Mutating an antibody Fv against a bacterial universal stress protein

The target was a bacterial universal stress protein: MPVPMEIRTILVPVDGGPPSEAAVRYALSLAQEERTTLVFCHVQVPVPGYVLDEPLPTGMNVESPEALAWWSAHVLERAQARAAQLGLNARTCSVRANPVRGILDVARAQGVDLIIMGTHGRHGAARALLGSVTEEVLRRANVPVLILPPAAPPRSSGNVDAEDPGALA

The starting Fv, numbered sequentially along each chain, was: VH: QVQLKESGPGLVAPSQSLSITCTVSGFSSTNLSVHWVRQPPGKGLEWLGVIWSKGTTAYNSALMSRLSINRDNSKSQVFLKLNSLQTDDTAIYYCARGGVYSVDWLEYWGQGTLVTVSA VL: DIQMTQSPASLSASVGETVTITCRASENIFINLAWYQHKQGKSPQLLVYNAAYLAEGVPSRFSGSGSGTQFSLKINSLQPEDFGSYYCQHTNNSPYTFGGGTKLEIK

A model of the two together, with the target as the first chain:
């Protein structure tokens, strides 16, 4: 049997939504102090309208390059701060590119051994299909890709019809 | 467009504590991570530490027993405190933060404030 | 902690010359390296990030290269405003240490 590949650098694409949050939580739980580095990346994609979960600074145009950069810094800072609180080494990368190309380019440049990402972007849908970015990254990556389902919805007492509750949440 | 400004005491006696305030202002003045860097006279740049938006910190290993960094997000201010001062703590002290491409690269710097530690 | 070794410590050159400054990391930092210019009496200024990308407003006569443990900053056709000190810094993991610096002086 070949020797298992040692995982030293983990790439976690983030977009500020619930599926990427599940990937961040899992990566934080998997990482080991002094042996593992996390790389959080955000691909700045111009997006009409606004799906930001925090208000922009007063006077900032929501579709401007400045708003995209602000959101990118906000998303990456939150992830890095959580890793730092746990004593984990983390780096951030913000890029303007097609999402698939951006993720793959960061993986090469940072010597990434593993990519952890959600099944879908911001959908949260219960469907089994992969999102288009996740599917294409899986097809084109030359390192293992760990794909996490969305967190199960909160349960009512006694309800057993929850979908895959894979996240530790 | 982002501006940082350090405000410090100028002259401090040995064994006392140093406190410097960094005020962040400008277009993108949200309370992101802030780094502290100093330069003693005739020497190179020395990274001191960082505070992230939620208050988590990391410090220079040689100084961590004497150094603390705190923040007040409501005022967009970050505070450096260095205890048990020695004359070799004399330096220009800078605060800095990252920019568009990574929060880790120090794209925006304050003007620096000279602190002299002298008996 | 990752140690950053810069060379040379000082360098004399004339306007119009091309110079190269090097930085070595004690362990693999991939491309996680920045270069700064620091002129006396001013704040440090970011020149290069991620080993090879120029910061906004930096003249194209500056270029960075390298990965892993070996990095270089090249300055083509030196101008009078290029004299000063240059520092590399890694951002691979905390502490984010600087190199010892290179002082670039007019010959």
């Amino acid at each position: 049997m070949p020797v298992p590949m040692e995982i030293r650098t983990i790439l976690v694409p983030v977009d500020g939504g619930p599926p990427s949050e599940a990937a961040v939580r899992y990566a934080l739980s998997l990482a080991q102090e002094e042996r593992t580095t996390l790389v959080f990346c955000h691909v700045q994609v111009p997006v009409p309208g606004y799906v930001l979960d925090e208000p922009l600074p007063t006077g900032m145009n929501v579709e401007s390059p400045e708003a995209l950069a602000w959101w990118s810094a906000h998303v990456l800072e939150r992830a890095q701060a959580r890793a730092a609180q746990l004593g984990l080494n983390a780096r951030t990368c913000s890029v303007r590119a097609n999402p698939v190309r951006g993720i793959l380019d960061v993986a090469r440049a940072q010597g990434v051994d593993l990519i952890i990402m959600g099944t879908h972007g911001r959908h949260g849908a219960a469907r089994a299909l992969l999102g288009s970015v996740t599917e294409e990254v899986l097809r084109r990556a030359n390192v293992p890709v760990l794909i996490l389902p969305p967190a199960a919805p909160p349960r009512s007492s006694g309800n057993v019809d929850a979908e895959d509750p894979g996240a530790l949440a | 467009q982002v501006q940082l400004k350090e405000s410090g005491p100028g002259l401090v006696a040995p064994s006392q504590s140093l406190s410097i305030t960094c005020t962040v202002s400008g277009f993108s003045s949200t309370n992101l991570s802030v780094h502290w860097v100093r330069q003693p006279p005739g020497k190179g740049l020395e990274w001191l530490g960082v505070i992230w938006s939620k208050g988590t910190t990391a410090y220079n290993s040689a100084l961590m027993s004497r150094l603390s960094i705190n923040r007040d997000n409501s005022k967009s201010q970050v505070f450096l405190k260095l205890n048990s001062l020695q004359t070799d703590d004399t330096a220009i002290y800078y605060c800095a933060r990252g920019g568009v491409y990574s929060v880790d690269w120090l794209e925006y710097w304050g003007q620096g404030t000279l602190v002299t530690v002298s008996a | 902690d990752i140690q950053m070794t810069q060379s040379p410590a000082s360098l004399s050159a004339s306007v119009g010359e091309t110079v190269t400054i090097t930085c070595r990391a004690s362990e693999n930092i991939f491309i996680n390296l920045a270069w700064y210019q620091h002129k006396q009496g001013k704040s440090p200024q970011l020149l290069v990030y991620n080993a090879a990308y120029l910061a906004e407003g930096v003249p194209s006569r500056f270029s960075g290269s390298g990965s892993g443990t070996q990095f270089s900053l090249k300055i083509n056709s030196l101008q009078p405003e290029d004299f000063g000190s240059y520092y590399c810094q890694h951002t691979n993991n905390s502490p984010y240490t600087f190199g010892g610096g290179t002082k670039l002086e007019i010959k």

All structures and binding outcomes here were predicted by computation, and none was measured.

H:S102->P in the binder was expected to lower affinity sharply (H: and L: mark its heavy and light chains, and target residues have no prefix). This CDR-H3 serine only grazed T92, so lost contact hardly explains the result. Proline removes a backbone NH and restricts the backbone, which may have distorted the loop.

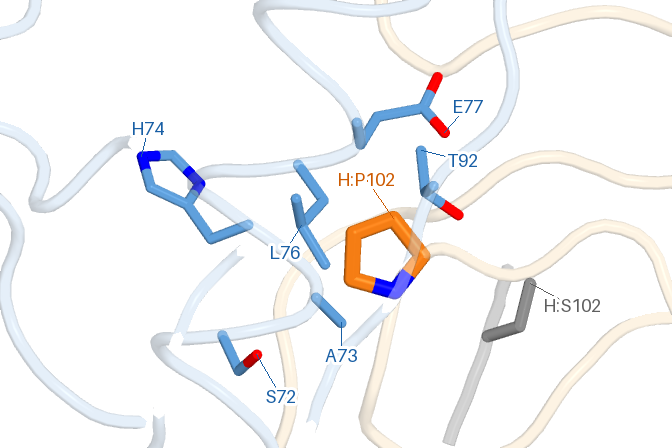
H:S102->P overlaid on the parent pose, with the old side chain gray, the new one orange, and target residues including A73, L76 and T92 blue. Only one of the repeated predictions is pictured each time, with dashes for its possible hydrogen bonds; only those that persist from model to model count as bonds in the text.

Introducing L:N92->I gave a steep decline in predicted binding. The CDR-L3 asparagine had hydrogen bonded to R91 through both backbone and side chain, and the mutant could not be placed reliably on the target. Isoleucine's side chain offers no hydrogen bond acceptor, so R91 probably needed a polar partner here.

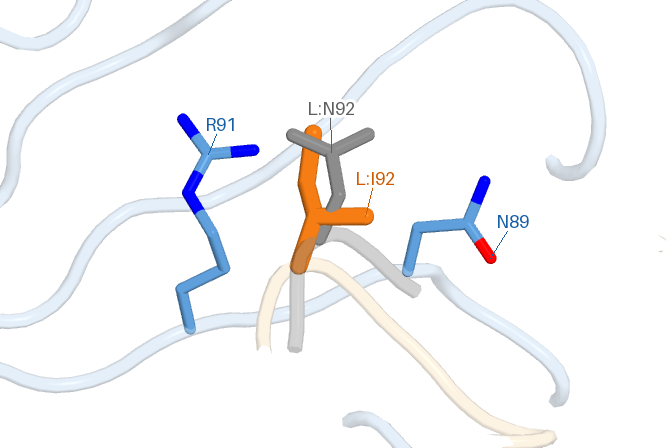
L:N92->I beside target residues N89 and R91.

Relative to the parent sequence, L:I31->F made the Fv a much poorer predicted binder. The isoleucine in CDR-L1 had rested against A109, whereas the mutant had no dependable pose. Both side chains are hydrophobic, which points to shape: a rigid ring may not have fitted where the smaller, branched chain did.

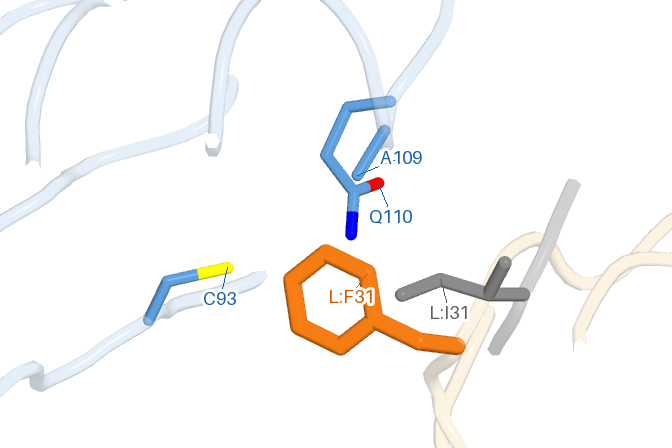
L:I31->F with target residues C93, A109 and Q110.

The L:N32->L mutant was predicted to be a far weaker binder than the parent sequence. The asparagine had lain against R91 and hydrogen bonded to Q110, and no convincing complex emerged without it. Leucine is similar in size but lacks the amide, suggesting that polar chemistry mattered more than filling the space.

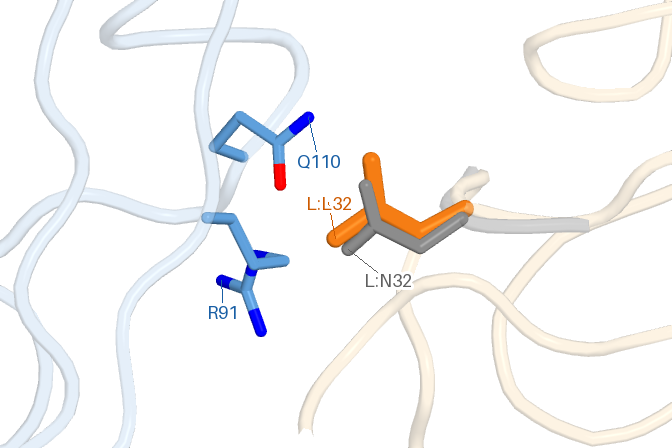
L:N32->L superimposed on the parent pose, near target residues R91 and Q110.

H:V100->Y/H:Y101->E/L:T91->S/L:N92->D was expected to reduce affinity greatly. In the parent, H:V100 touched A69, H:Y101 shared a backbone hydrogen bond with S94, L:T91 brushed R91, and L:N92 hydrogen bonded to that arginine. The mutant's placement was uncertain. Extra bulk and a new charge in CDR-H3 could have been responsible, but the four mutations could not be judged separately.

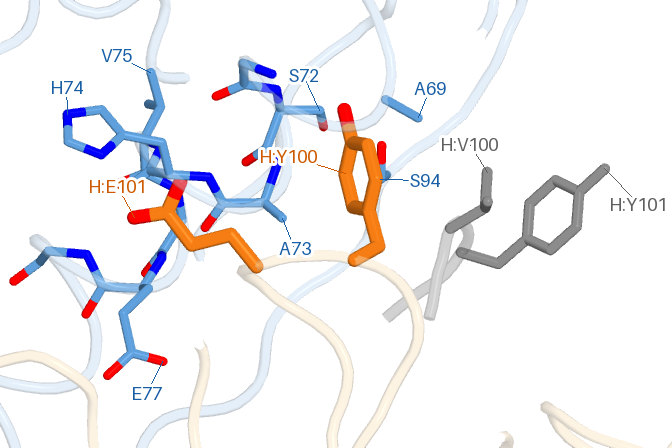
H:V100->Y/H:Y101->E on the parent pose, with target residues including A69, S72, A73 and S94.

Introducing H:S53->R/H:V103->L/L:F30->R brought a large drop in modelled binding. H:S53 had made a backbone hydrogen bond to E77, H:V103 sat against A73 and T92, and L:F30 covered Q110 and G111. No trustworthy pose was found afterwards. All three replacements reach farther, so crowding is plausible, though it cannot be pinned on any one.

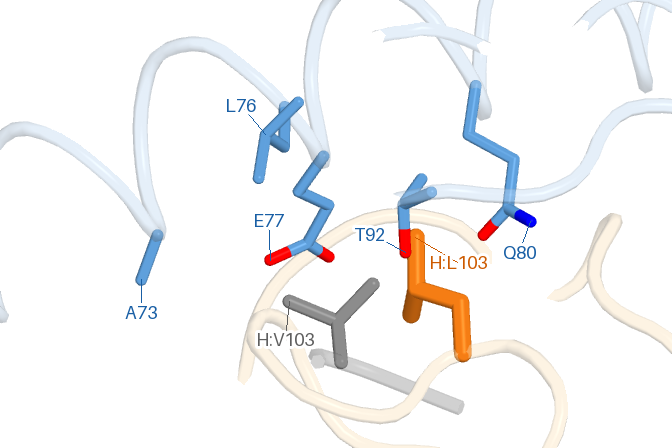
H:V103->L among target residues A73, L76, E77, Q80 and T92.

Compared with the parent sequence, H:S33->K/L:F30->Y/L:N92->D made the Fv a better predicted binder. L:D92 replaced the asparagine's hydrogen bonds with a salt bridge to R91, a natural pairing of carboxylate and arginine. H:K33 gave up the serine's hydrogen bonds to E77, lying along that residue and reaching on to bond with Q80. L:Y30 kept the Q110 and G111 contacts and added R91.

Elsewhere, H:L32 shifted from E77 to H74, H:V100 gained a backbone hydrogen bond to Q44, and H:K54 came close to the similarly charged R78. The salt bridge is an attractive explanation, but its contribution was not isolated. All three mutations were carried into the new parent sequence.

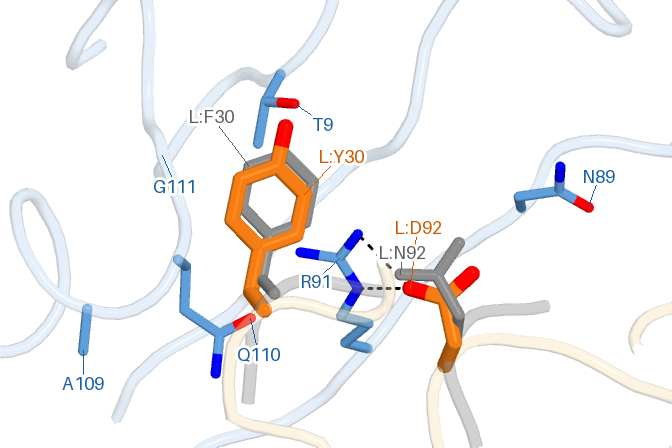
L:F30->Y/L:N92->D with target residues including N89, R91, Q110 and G111.

The H:F27->A/H:L32->R/H:S102->N mutant was computed to bind much more weakly than this parent. H:F27 had skimmed G59, M60 and E66, H:L32 contacted A73 and H74, and H:S102 now hydrogen bonded to T92. With no reliable mutant structure, possible causes include putting a charge on a packing surface and disturbing the serine's bonds.

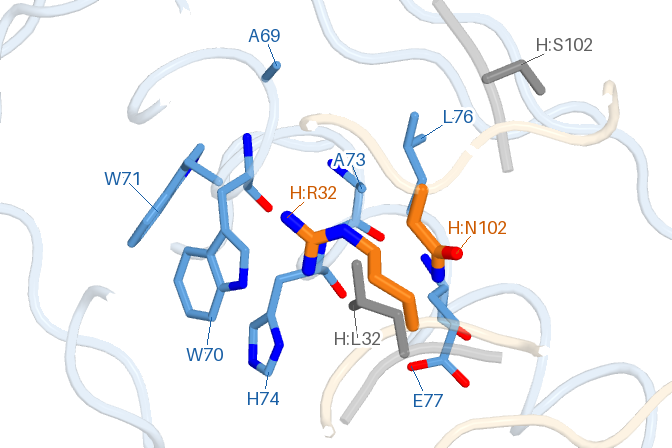
H:L32->R/H:S102->N overlaid on the parent pose, near target residues including W70, A73, H74 and E77.

H:N31->G was expected to raise affinity for the target. The CDR-H1 asparagine had made only glancing contact with E77, while the glycine formed a backbone hydrogen bond to H74. H:K33 also gained a backbone bond to E77 and H:K54 no longer sat close to R78, although H:T30 lost its hold on W70. Glycine's conformational freedom probably let the loop settle better against the helix. The mutation joined the parent sequence.

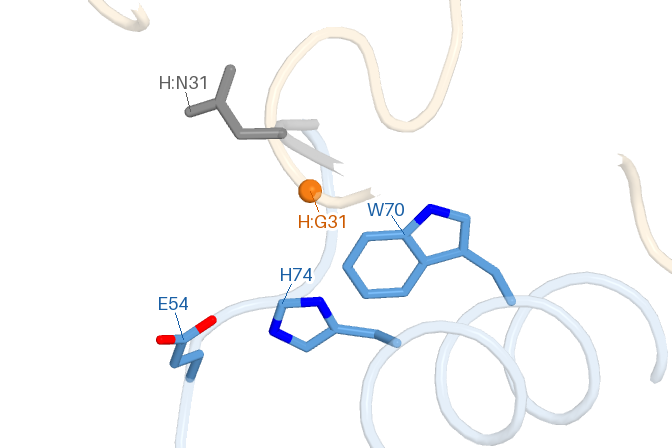
H:N31->G with target residues E54, W70 and H74.

Introducing H:L32->K/H:Y101->F/L:Y30->L/L:N32->D produced a severe decline in predicted binding. H:L32 had packed against A73 and E77, L:Y30 against R91, Q110 and G111, and L:N32 had bonded to Q110, while H:Y101 had no consistent partner. The mutant had no clear binding mode. Two new charges and the loss of a contacting ring could each have contributed.

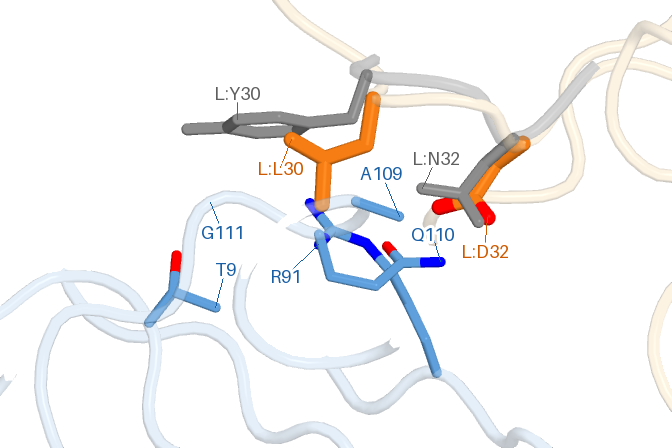
L:Y30->L/L:N32->D placed on the parent pose, with target residues including R91, Q110 and G111.

Relative to the parent sequence, H:F27->L/H:G31->L/H:L32->M/H:S102->E made a far poorer binder in the prediction. The original residues had met M60, H74, A73 with E77, and (faintly) T92, respectively, and the new contacts could not be established. Replacing the glycine may have undone the CDR-H1 fit, but the glutamate or either other mutation could also have hurt.

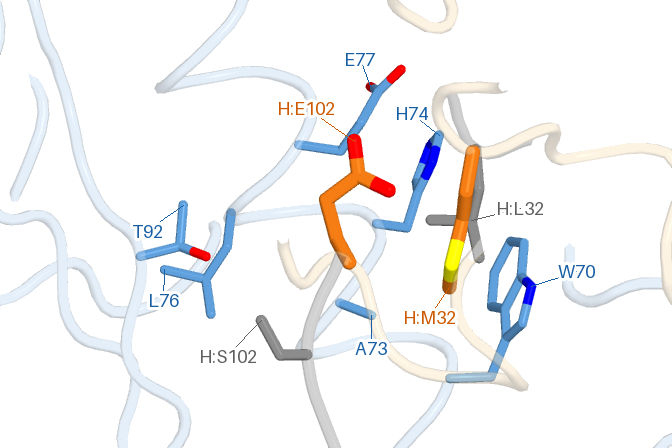
H:L32->M/H:S102->E superimposed on the parent pose, with target residues including A73, E77 and T92.

The H:L32->A/H:W52->S/H:Y101->W mutant was modelled as a much weaker binder than the parent sequence. H:W52 in CDR-H2 had spanned E77, Q80, A81 and A84 and hydrogen bonded to Q80. Shrinking it along with H:L32 presumably removed much of the packing on that helix. The mutant could not be positioned with confidence, and the effect of the larger H:W101 remained unknown.

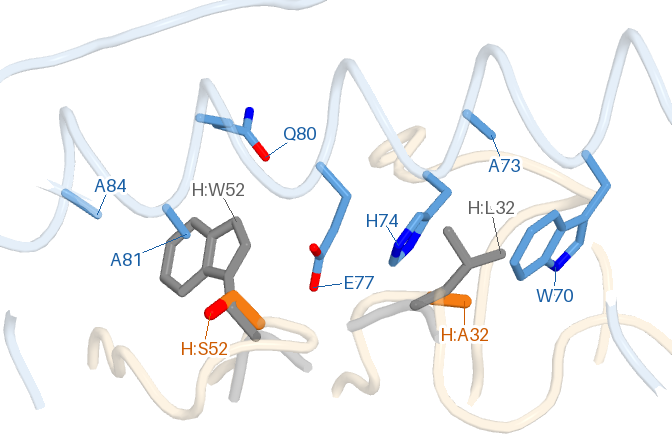
H:L32->A/H:W52->S on the parent pose, with target residues including A73, E77, Q80, A81 and A84.

H:W52->M/H:S53->R/H:K54->H was expected to lower affinity substantially. Methionine still touched Q80, A81 and A84 but lost the tryptophan's E77 contact and Q80 hydrogen bond. H:R53 kept the backbone bond to E77 and traded the serine's side-chain bond for a salt bridge with E54 and a hydrogen bond to H74. H:H54 just reached A81, where the lysine had no stable contact.

Meanwhile, H:S28 lost its packing on W70 and H:G31 its bond to H74. The new salt bridge apparently did not make up for what was lost across the two loops.

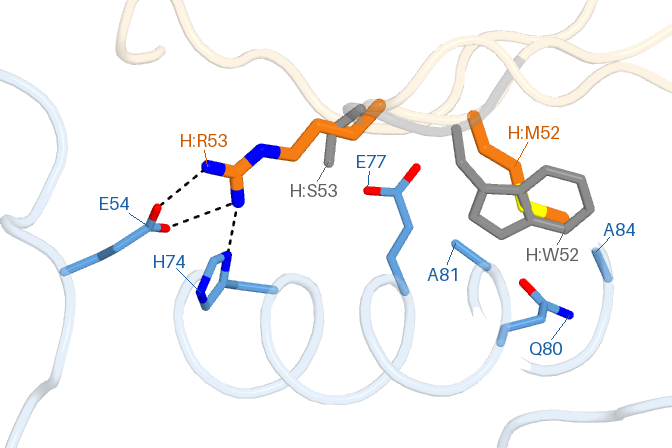
H:W52->M/H:S53->R with target residues E54, H74, E77, Q80, A81 and A84.

Introducing H:K54->V/H:V100->I/L:Y30->F/L:A52->N gave an improvement in predicted binding. H:V100 had touched only A69, whereas isoleucine, one carbon larger, reached E66, A69 and W70. H:V54 lightly contacted R78 and A81, and removing a positive charge near that arginine may have helped. L:F30, a return to the starting residue, kept Q110 and G111 but let go of R91. Neither L:A52 nor L:N52 engaged the target consistently. Broader CDR-H3 packing is a reasonable explanation, though it was not tested alone. All four mutations went into the parent sequence.

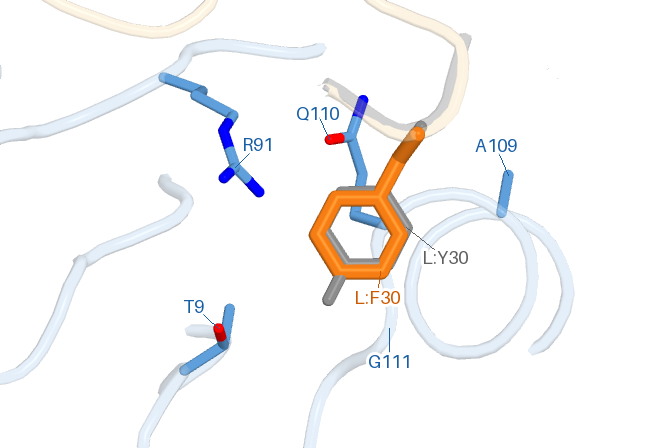
L:Y30->F beside target residues T9, R91, A109, Q110 and G111.

Against that parent, H:L32->F/H:I100->D/H:D104->G/L:N32->Q made the Fv a much poorer predicted binder. H:F32 added contact with W70, but H:D100 only brushed W70 and A73 and put a negative charge where isoleucine had packed against E66. H:G104 lost the aspartate's hydrogen bonds to Q80 and T92. L:Q32 lost the bond to Q110 and merely grazed R91 and T92.

Hydrogen bonds from H:G31 to H74, H:W52 to Q80 and the H:S53 backbone to E77 also disappeared. Together these losses seem to have outweighed a new salt bridge from H:K33 to E77, packing of L:F30 on A109, and a hydrogen bond from L:N93 to N89.

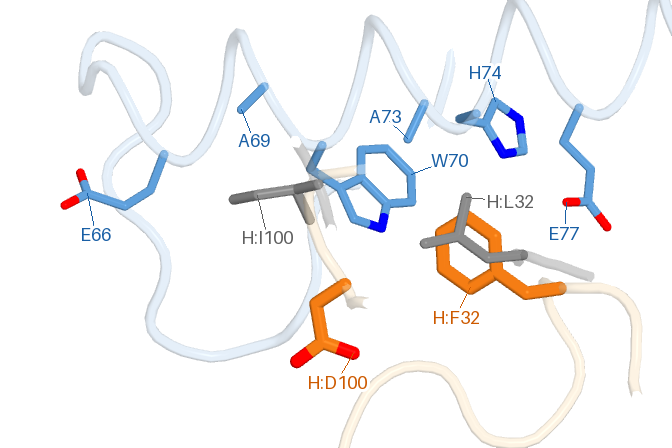
H:L32->F/H:I100->D with target residues including E66, A69, W70, A73 and E77.

The H:T30->I mutant was about the same as the parent sequence in predicted binding. The threonine had scarcely touched W70 in this parent, and isoleucine made no lasting contact. The position probably lay too far toward the rim for this swap to matter, and it was not kept.

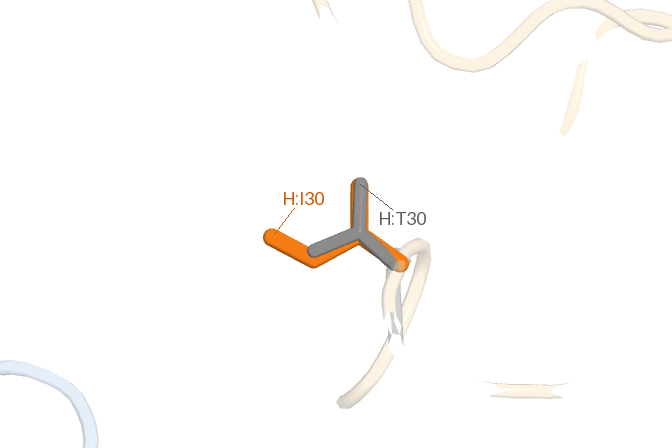
H:T30->I, with no target residue near enough to be drawn.

H:S28->Y was expected to leave affinity essentially intact. Serine had contacted W70, and tyrosine extended that to W71 and H74. The contacts do not explain why the larger footprint brought no benefit. The parent sequence stayed unchanged.

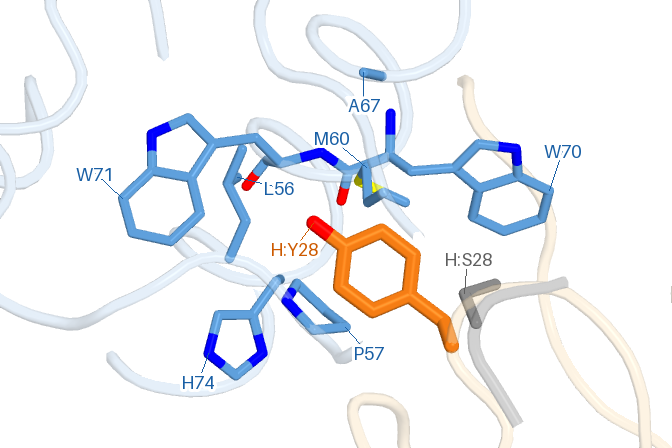
H:S28->Y with target residues including P57, M60, W70, W71 and H74.

The best design overall carried H:N31->G/H:S33->K/H:K54->V/H:V100->I/L:A52->N/L:N92->D. It was predicted to bind far better than the starting Fv, with a confidently modelled interface. Its sequence was: VH: QVQLKESGPGLVAPSQSLSITCTVSGFSSTGLKVHWVRQPPGKGLEWLGVIWSVGTTAYNSALMSRLSINRDNSKSQVFLKLNSLQTDDTAIYYCARGGIYSVDWLEYWGQGTLVTVSA VL: DIQMTQSPASLSASVGETVTITCRASENIFINLAWYQHKQGKSPQLLVYNANYLAEGVPSRFSGSGSGTQFSLKINSLQPEDFGSYYCQHTDNSPYTFGGGTKLEIK

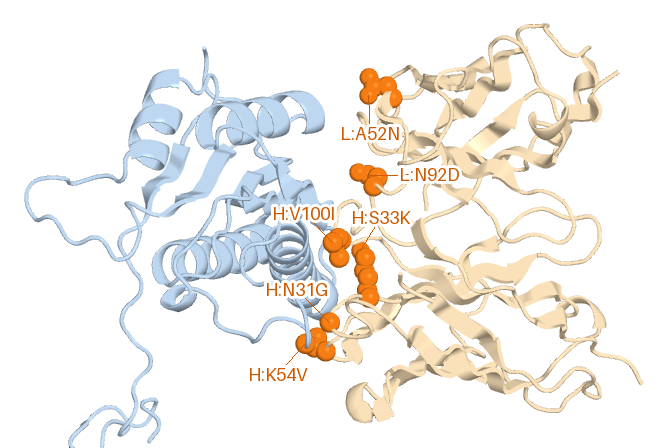
The whole final complex, with the target pale blue, the binder pale orange, and side chains that differ from the start as orange spheres.

Taken together, the predictions favored a heavy chain that followed the target helix from E66 to Q85 with well-sized hydrophobic residues: H:I100 on E66, A69 and W70, H:L32 and H:V103 on A73, and the broad ring of H:W52 over A81 and A84. Hydrogen bonds surrounded that packing, from a flexible H:G31 to H74, H:K33 and H:S53 to E77, H:K33 and H:W52 to Q80, H:T56 to Q85, and H:D104 to Q80 and T92. On the light chain, they favored an acidic L:D92 opposite R91, a short amide at L:N32 for Q110, an aromatic ring at L:F30 over Q110 and G111, and an aliphatic L:I31 against A109. Of the retained mutations, only the glycine was tested alone, so the others are supported as members of groups.

The predictions argued most directly against proline at H:S102, a phenyl ring at L:I31, and hydrophobic replacements for the polar partners of R91 and Q110 at L:D92 and L:N32. Less directly, the combined mutants disfavored shrinking H:W52, removing the H:D104 side chain, or putting a charge at H:L32 or H:I100.